User: The target is a DUF4286 family protein from Bacteroidota.

Target sequence: MEVKESTANEMLYNVTVSIEPSLEPDWLLWMQTIHIPEVLKTQCFSRCVLSKVNGNEPNECTYSILYWAKDQVALNHYFNTYAEELQQQHKLRYDGNFVAFRTTMDLINTILA

Starting nanobody, numbered sequentially along the chain: QVQLVESGGGLVRPGGSLRLSCAASGSLPDFGLSGWYRQAPGKQRELVARIWLGGSPYYADSVKGRFTISRDNAKNAVYLQMNSLKPEDTAVYYCNAIDRENPRLEYWGQGTQVTVSS

This is the structural model for those sequences.
């Protein structure tokens, strides 16, 4: 039996963003080239997955930005040290043109095919 | 406890105009996204117009050029000016708003009837 990596201690941090549609190309470029890399540079997260949410409403521009933290300590460090500044950078650029929802989750298991 | 209150509905002849208003009862944080939906008898509720806090609007194709959405940020109020009304615009109109800082906090009004009839 293969020894499973300690991924059971991992935490997930998801940010769901709806962005005003005319800003979507600029927001996607900034997120991928500036903001997400700056979040990863904090070393609190090991990876990020950026996905567009397929919704039911026409002209919907909603995204999931999902980060993996090694454990709760790393996630707490992010929120205590970096989160306010990084969220403010996003807000200063897009205020009035986005809504955001933030969720933390305990990673229970990763099941491979 | 926050509730959205619509006003301005009523009966109007084809070609007429109505102005709908939506305001919060009590204190509300800024809404990040606000809008109007409508539901005609036997039909699904549909998005009519919405406006971001920053003022950028969206309109359904069926109302573009006839309806104008606007927002008074000082009052946390949203308005829908409906011009050139058609019998097909007959519906209950619902105000909707999503909290700027917590989009789980989505608010709906009770609806206001708009009837366009000869």
């Amino acid at each position: 039996m293969e020894v499973k990596e300690s991924t059971a201690n991992e935490m997930l941090y998801n940010v769901t963003v709806s962005i005003e549609p005319s800003l979507e190309p600029d927001w996607l470029l900034w997120m991928q080239t500036i903001h997400i890399p700056e979040v990863l540079k904090t070393q609190c997260f090991s990876r990020c997955v950026l996905s567009k949410v397929n919704g039911n409403e026409p002209n919907e521009c909603t995204y999931s930005i999902l980060y993996w933290a090694k454990d709760q300590v790393a996630l707490n460090h992010y929120f205590n040290t970096y989160a306010e500044e990084l969220q403010q950078q996003h807000k200063l650029r897009y205020d009035g043109n986005f809504v955001a929802f933030r969720t933390t989750m305990d990673l229970i298991n990763t099941i491979l095919a | 406890q926050v509730q959205l209150v619509e006003s301005g509905g009523g009966l109007v002849r084809p070609g007429g105009s109505l102005r709908l208003s939506c305001a919060a009862s009590g204190s509300l944080p800024d809404f990040g996204l606000s809008g109007w939906y409508r539901q005609a008898p036997g039909k699904q509720r549909e998005l009519v117009a919405r406006i971001w806090l920053g003022g950028s609007p969206y309109y359904a194709d069926s109302v573009k050029g006839r309806f104008t959405i606007s927002r008074d940020n000082a009052k946390n109020a949203v308005y829908l000016q409906m011009n050139s009304l058609k019998p097909e615009d007959t519906a209950v109109y619902y105000c909707n708003a999503i909290d700027r800082e917590n989009p789980r906090l989505e608010y709906w009004g009770q609806g206001t009837q708009v009837t366009v009839s000869s």

All structures and effects on binding discussed here are computed, and none has been checked by experiment. What does Gly54His do to the nanobody?

Reply: Gly54, in CDR2, forms a backbone-to-backbone hydrogen bond with the target's Gly96. Predicted affinity decreases with histidine, so the starting nanobody remains the parent sequence. The variant cannot be placed reliably on the target. Possibly a ring is hard to accommodate where the two backbones come so close.

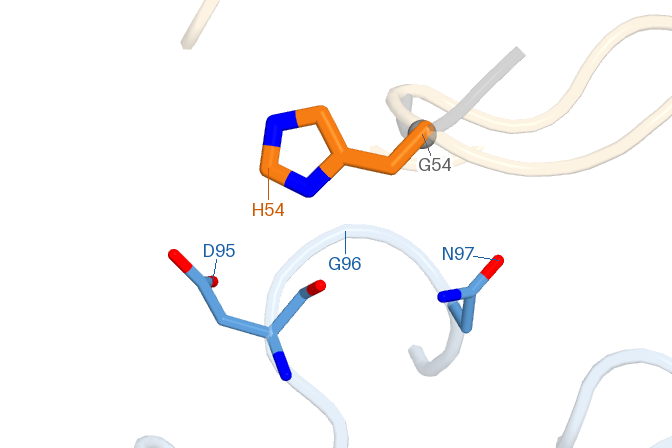
Gly54His near target Asp95, Gly96 and Asn97, with the old side chain gray, the new one orange and target residues blue. The close-ups each come from a single predicted structure, whose polar contacts are dashed; the text counts only contacts that most of the models share.

User: What about Tyr58Leu?

Reply: Tyr58, also in CDR2, rests against the target's Asn59. The mutation is predicted to be harmful and is dropped. No dependable binding geometry emerges, so it is only a guess that a flat aromatic ring suits this target loop better than a branched side chain.

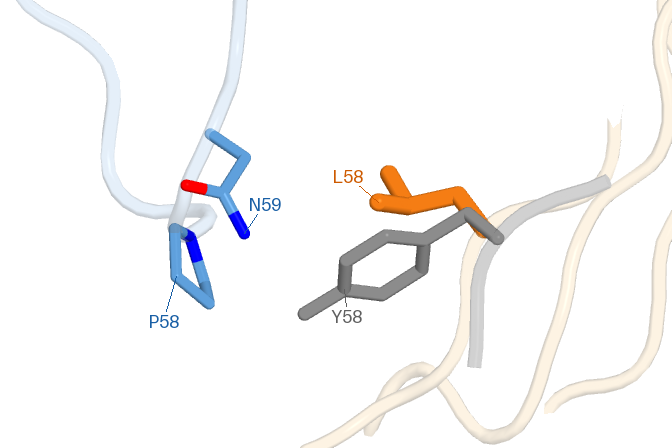
Tyr58Leu beside target Pro58 and Asn59.

User: How does Leu33Met fare?

Reply: Leu33, in CDR1, only grazes the target's Val99. The modelled interface improves, and this design becomes the parent sequence. Methionine makes the same marginal contact, so the contacts do not explain the gain, though its flexible, unbranched chain may fit the space more easily.

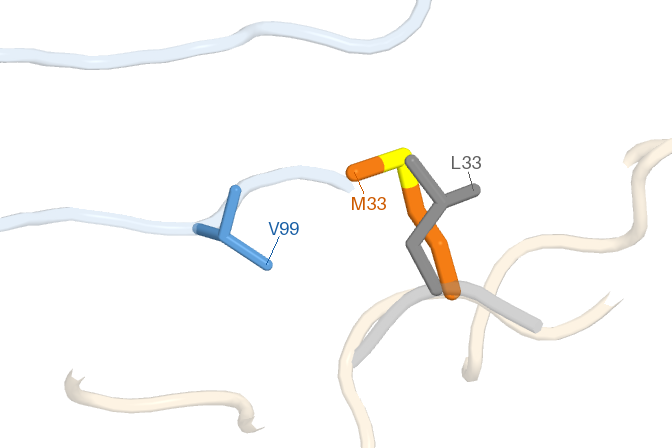
Leu33Met with target Val99.

User: With Met33 in place, what does Tyr58Leu do?

Reply: Tyr58 still lies against the target's Asn59. Predicted affinity decreases sharply, and tyrosine stays. Again the variant has no trustworthy placement. Two losses in different backgrounds suggest that leucine's hydrophobicity cannot substitute for the ring.

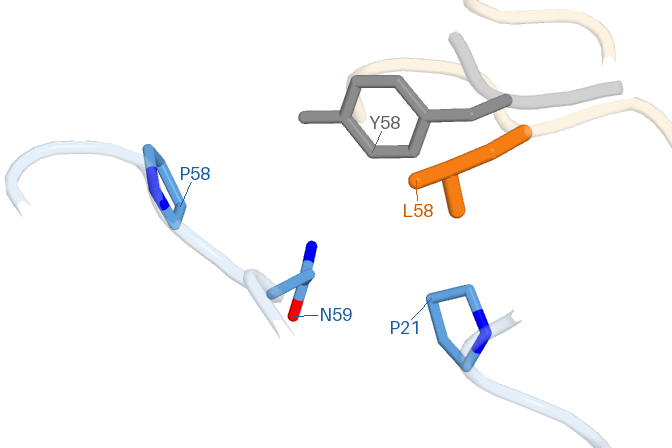
Tyr58Leu with target Pro21, Pro58 and Asn59.

User: And Leu53Arg?

Reply: Leu53, in CDR2, sits against the target's Gly96, and their backbones share a hydrogen bond. The modelled interface deteriorates, so leucine is retained. Arginine keeps both contacts, and an encounter between the like charges of binder Arg100 and target Lys91 even disappears. The contacts therefore leave this loss unexplained.

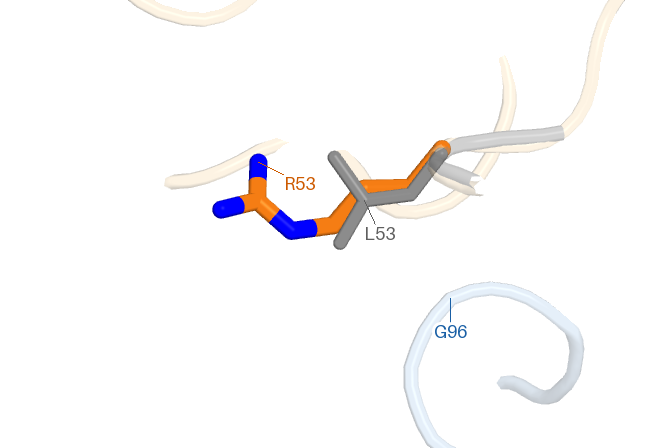
Leu53Arg next to target Gly96.

User: What happens with Asn102His and Arg104Leu together?

Reply: Both are in CDR3, where Asn102 has no consistent target contact and Arg104 leans on the target's Phe101. The pair is predicted to be harmless but brings no clear gain, and the parent sequence is unchanged. His102 finds no steady partner, while Leu104 still meets Phe101. That contact may depend more on a hydrocarbon surface than on positive charge.

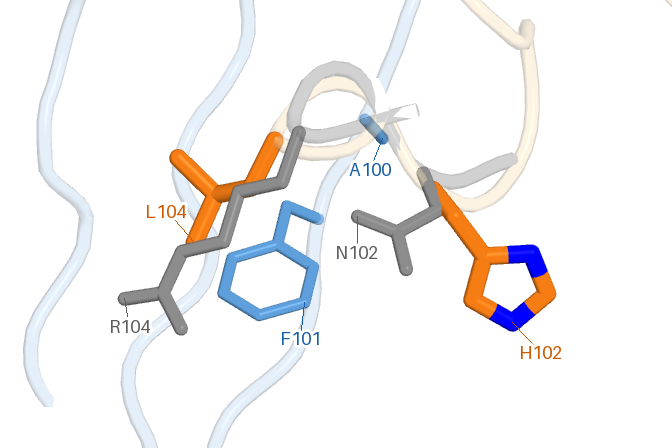
Asn102His and Arg104Leu with target Ala100 and Phe101.

User: What about combining Arg50Ser and Gly54Ser?

Reply: In CDR2, Arg50 forms a salt bridge with the target's Glu57, and Gly54 has its backbone bond to target Gly96. Predicted affinity increases, and both serines enter the parent sequence.

Ser50 trades the salt bridge for a hydrogen bond to target Asn59. Ser54 keeps the backbone bond, nestles against Gly96 and adds a hydrogen bond to target Asn97. Nearby, the binder's framework Leu47 reaches target Pro58. Binder Trp52 leaves target Pro21 but gains contact with Glu60 and a hydrogen bond to the Asn59 backbone. Small polar side chains may let CDR2 settle against both target loops, although neither mutation can be credited alone.

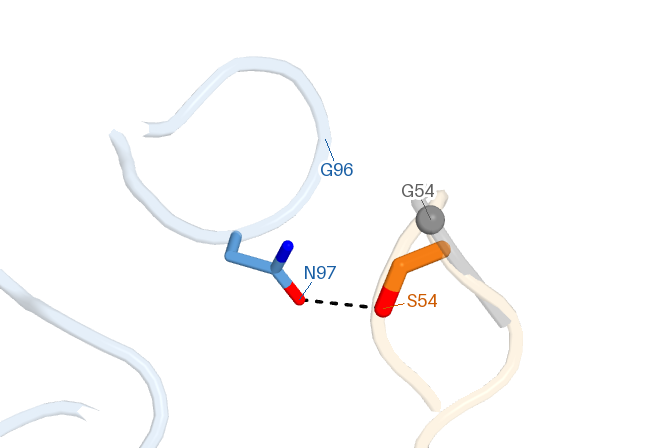
Gly54Ser with target Gly96 and Asn97.

User: What does Ser56Lys do?

Reply: Ser56, in CDR2, touches the target's Glu20 and hydrogen-bonds to it. The mutation is predicted to be helpful and is carried forward. Lysine stays against Glu20 without the hydrogen bond, while binder Leu47 shifts from target Pro58 to Glu57 and Asn59. A positive charge plausibly suits this acidic neighbour, although no salt bridge appears in the model.

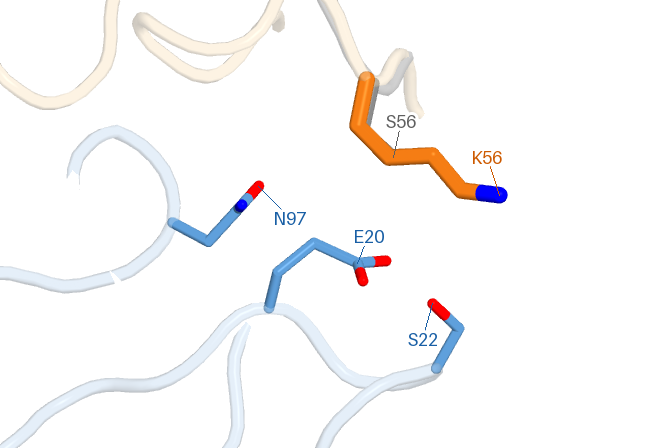
Ser56Lys with target Glu20, Ser22 and Asn97.

User: How about Ser50Ala?

Reply: The binder's Ser50 is hydrogen-bonded to the target's Asn59. With alanine the modelled interface deteriorates, so serine stays. Ala50 touches Asn59 but has no hydroxyl to bond with it, and binder Met33 loses a contact it has by now made with that same residue. This suggests that the hydroxyl contributes something beyond serine's small size.

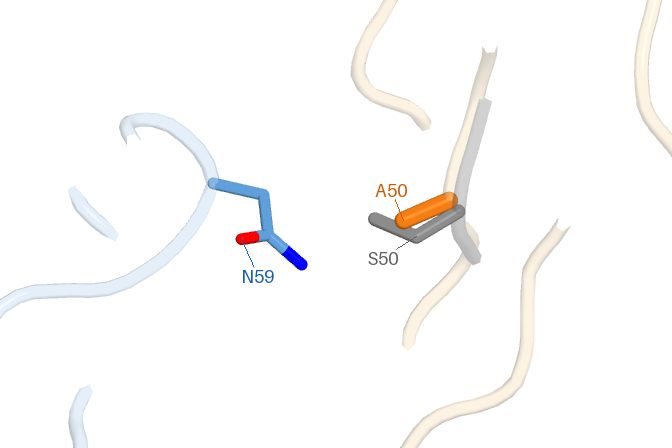
Ser50Ala beside target Asn59.

User: And Ser54Thr?

Reply: Ser54 lies against the target's Gly96, bonds to its backbone and also hydrogen-bonds to target Asn97. Predicted affinity decreases, and the mutation is set aside. Threonine preserves all of this and adds packing against Asn97, but binder Trp52 loses touch with target Ser18. The extra methyl group may nudge CDR2 out of its preferred position.

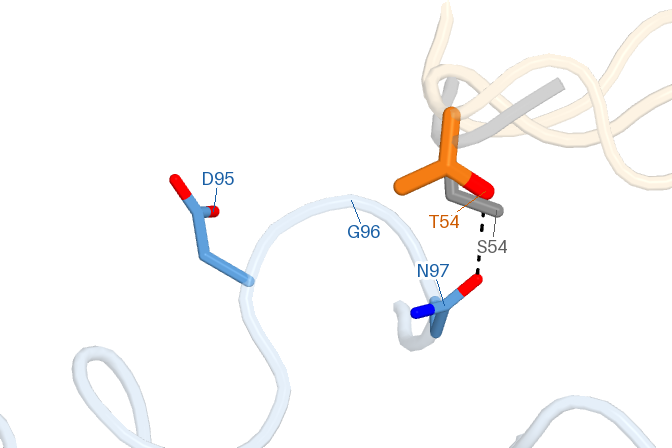
Ser54Thr with target Asp95, Gly96 and Asn97.

User: What about Ser54Asn at the same position?

Reply: The parent sequence again offers serine's contacts with target Gly96 and Asn97. Asparagine is predicted to be very harmful and is not adopted. It keeps the hydrogen bonds and presses on Asn97, while binder Met33 comes away from target Asn59. These small changes do not account for so large a loss, but histidine, threonine and asparagine together suggest little room here for anything bigger than serine.

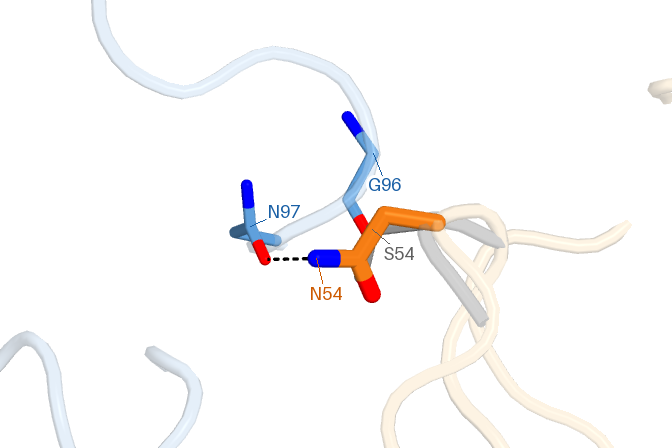
Ser54Asn with target Gly96 and Asn97.

User: How does a design with Tyr58Val and Arg104Ser fare?

Reply: Tyr58 now covers the target's Pro58 and Asn59, and Arg104 lies on target Phe101. The modelled interface deteriorates markedly, so neither mutation is kept. Val58 reaches only Asn59, while Ser104 still touches Phe101. Binder Met33 loses Asn59, and binder Leu47 loses both Glu57 and Asn59 on the target. Removing the ring may loosen the hold on that whole loop, in line with the Tyr58Leu results, but a share from Arg104Ser cannot be excluded.

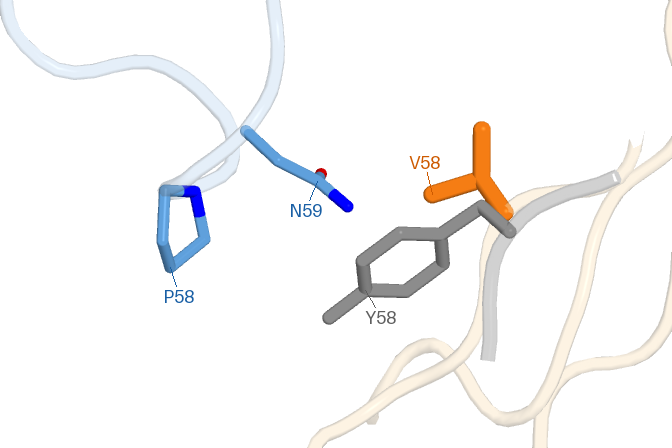
Tyr58Val with target Pro58 and Asn59.

User: What does Gly32Asp do?

Reply: Gly32, in CDR1, just brushes the target's Gly96 and Val99. Predicted affinity decreases, leaving the parent sequence as it is. Aspartate sits directly against Val99, and a carboxylate beside a hydrophobic side chain probably gives up water without gaining a polar partner.

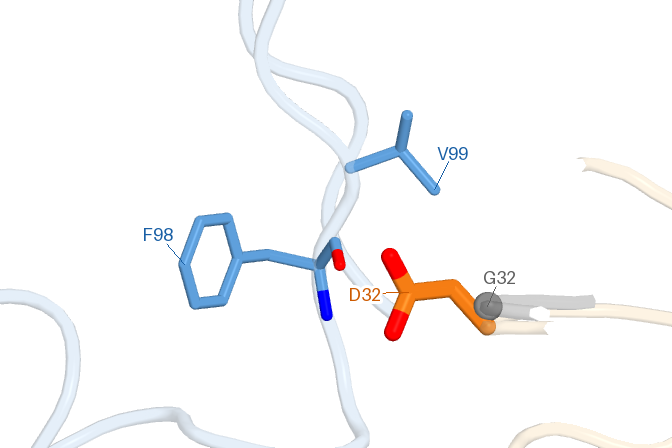
Gly32Asp near target Phe98 and Val99.

User: And Asn102Asp?

Reply: Asn102, in CDR3, still has no lasting contact with the target. The modelled interface improves, and Asp102 joins the parent sequence. It makes only a glancing contact with target Phe101, too little to explain the gain. One possibility is that its negative charge steadies a loop that also carries the binder's Arg100 and Arg104.

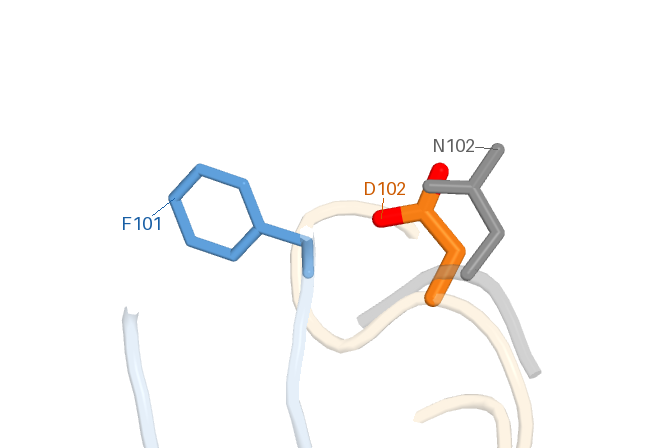
Asn102Asp with target Phe101.

User: What about Ser34Met?

Reply: Ser34, in CDR1, has no regular partner on the target. Predicted affinity is essentially unchanged, and serine is retained. Methionine does not engage the target either, which is probably why the larger side chain matters so little.

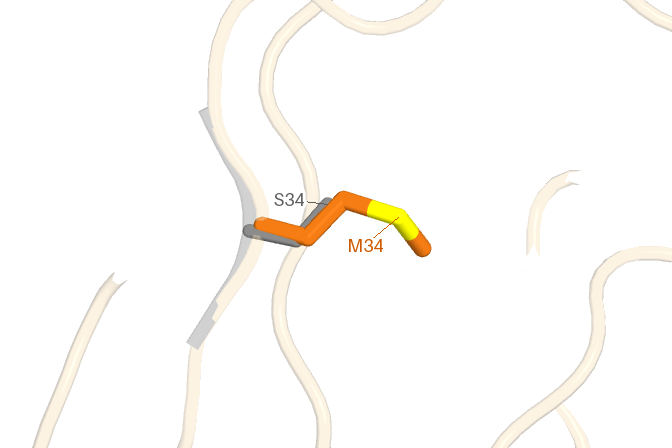
Ser34Met, with no target residue near enough to be drawn.

User: What happens with the reversion Lys56Ser?

Reply: The binder's Lys56 rests on the target's Glu20. Going back to serine is predicted to be harmful, so lysine remains. The hydrogen bond to Glu20 returns, but binder Leu47 loses its contact with target Asn59. Both directions of the swap favor lysine, suggesting that its charge or reach is worth more here than that hydrogen bond.

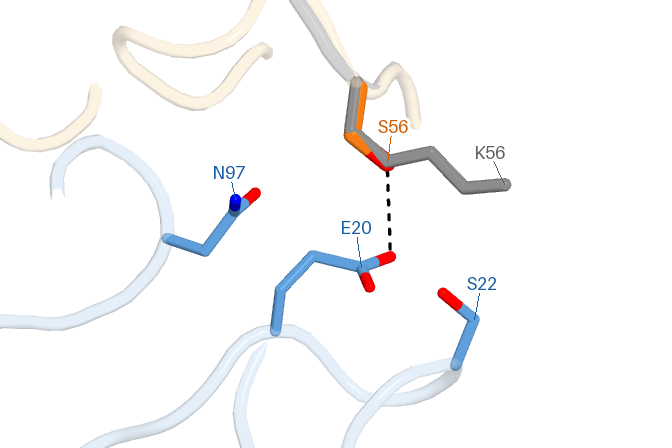
Lys56Ser with target Glu20, Ser22 and Asn97.

User: How does Trp52Asn fare?

Reply: Trp52, in CDR2, contacts the target's Ser18, Ile19, Glu20, Glu60, Asn97 and Phe98, and hydrogen-bonds to the backbone of target Asn59. Predicted affinity decreases greatly, and tryptophan is kept. The variant has no reliable bound arrangement. Asparagine is probably far too small to replace an indole ring that bridges three separate stretches of the target chain.

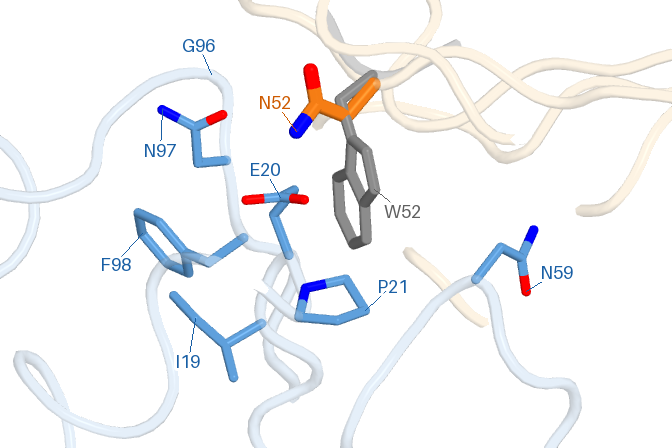
Trp52Asn laid onto the parent's pose, with target Ile19, Glu20, Pro21, Asn59, Gly96, Asn97 and Phe98.

User: Which design is best overall?

Reply: It is the one carrying Leu33Met, Arg50Ser, Gly54Ser, Ser56Lys and Asn102Asp. Its interface is modelled with confidence, and its predicted affinity is far above that of the starting nanobody.

Final sequence: QVQLVESGGGLVRPGGSLRLSCAASGSLPDFGMSGWYRQAPGKQRELVASIWLSGKPYYADSVKGRFTISRDNAKNAVYLQMNSLKPEDTAVYYCNAIDREDPRLEYWGQGTQVTVSS

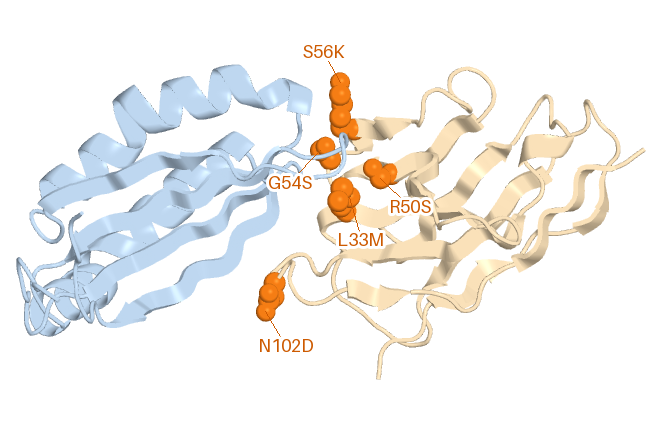
The whole final complex, with the target pale blue, the binder pale orange and side chains that differ from the start as orange spheres.

User: What does this target want from a binder?

Reply: The predictions favor an interface built around CDR2. Its centre is the large aromatic Trp52, with a second ring, Tyr58, on target Pro58 and Asn59. Small hydroxyl-bearing side chains suit binder positions 50 and 54, where serines hydrogen-bond to target Asn59 and Asn97. The backbones of Leu53 and Ser54 bond to target Gly96, and lysine is preferred over serine at position 56, beside target Glu20.

Around this core, binder Met33 and Leu47 lie against the target's Asn59 loop. In CDR3, Arg100 forms a salt bridge with target Asp95, while Pro103 and Arg104 cover the target strand around Phe101. Aspartate is favored at binder position 102 despite hardly meeting the target.

The predictions argue against removing the binder's rings at 52 or 58, going larger than serine at 54, dropping the hydroxyl at 50, or introducing aspartate at 32 or arginine at 53. They seem to reward a close fit more than extra contact, since larger residues at 32 and 54 add packing yet lower predicted affinity.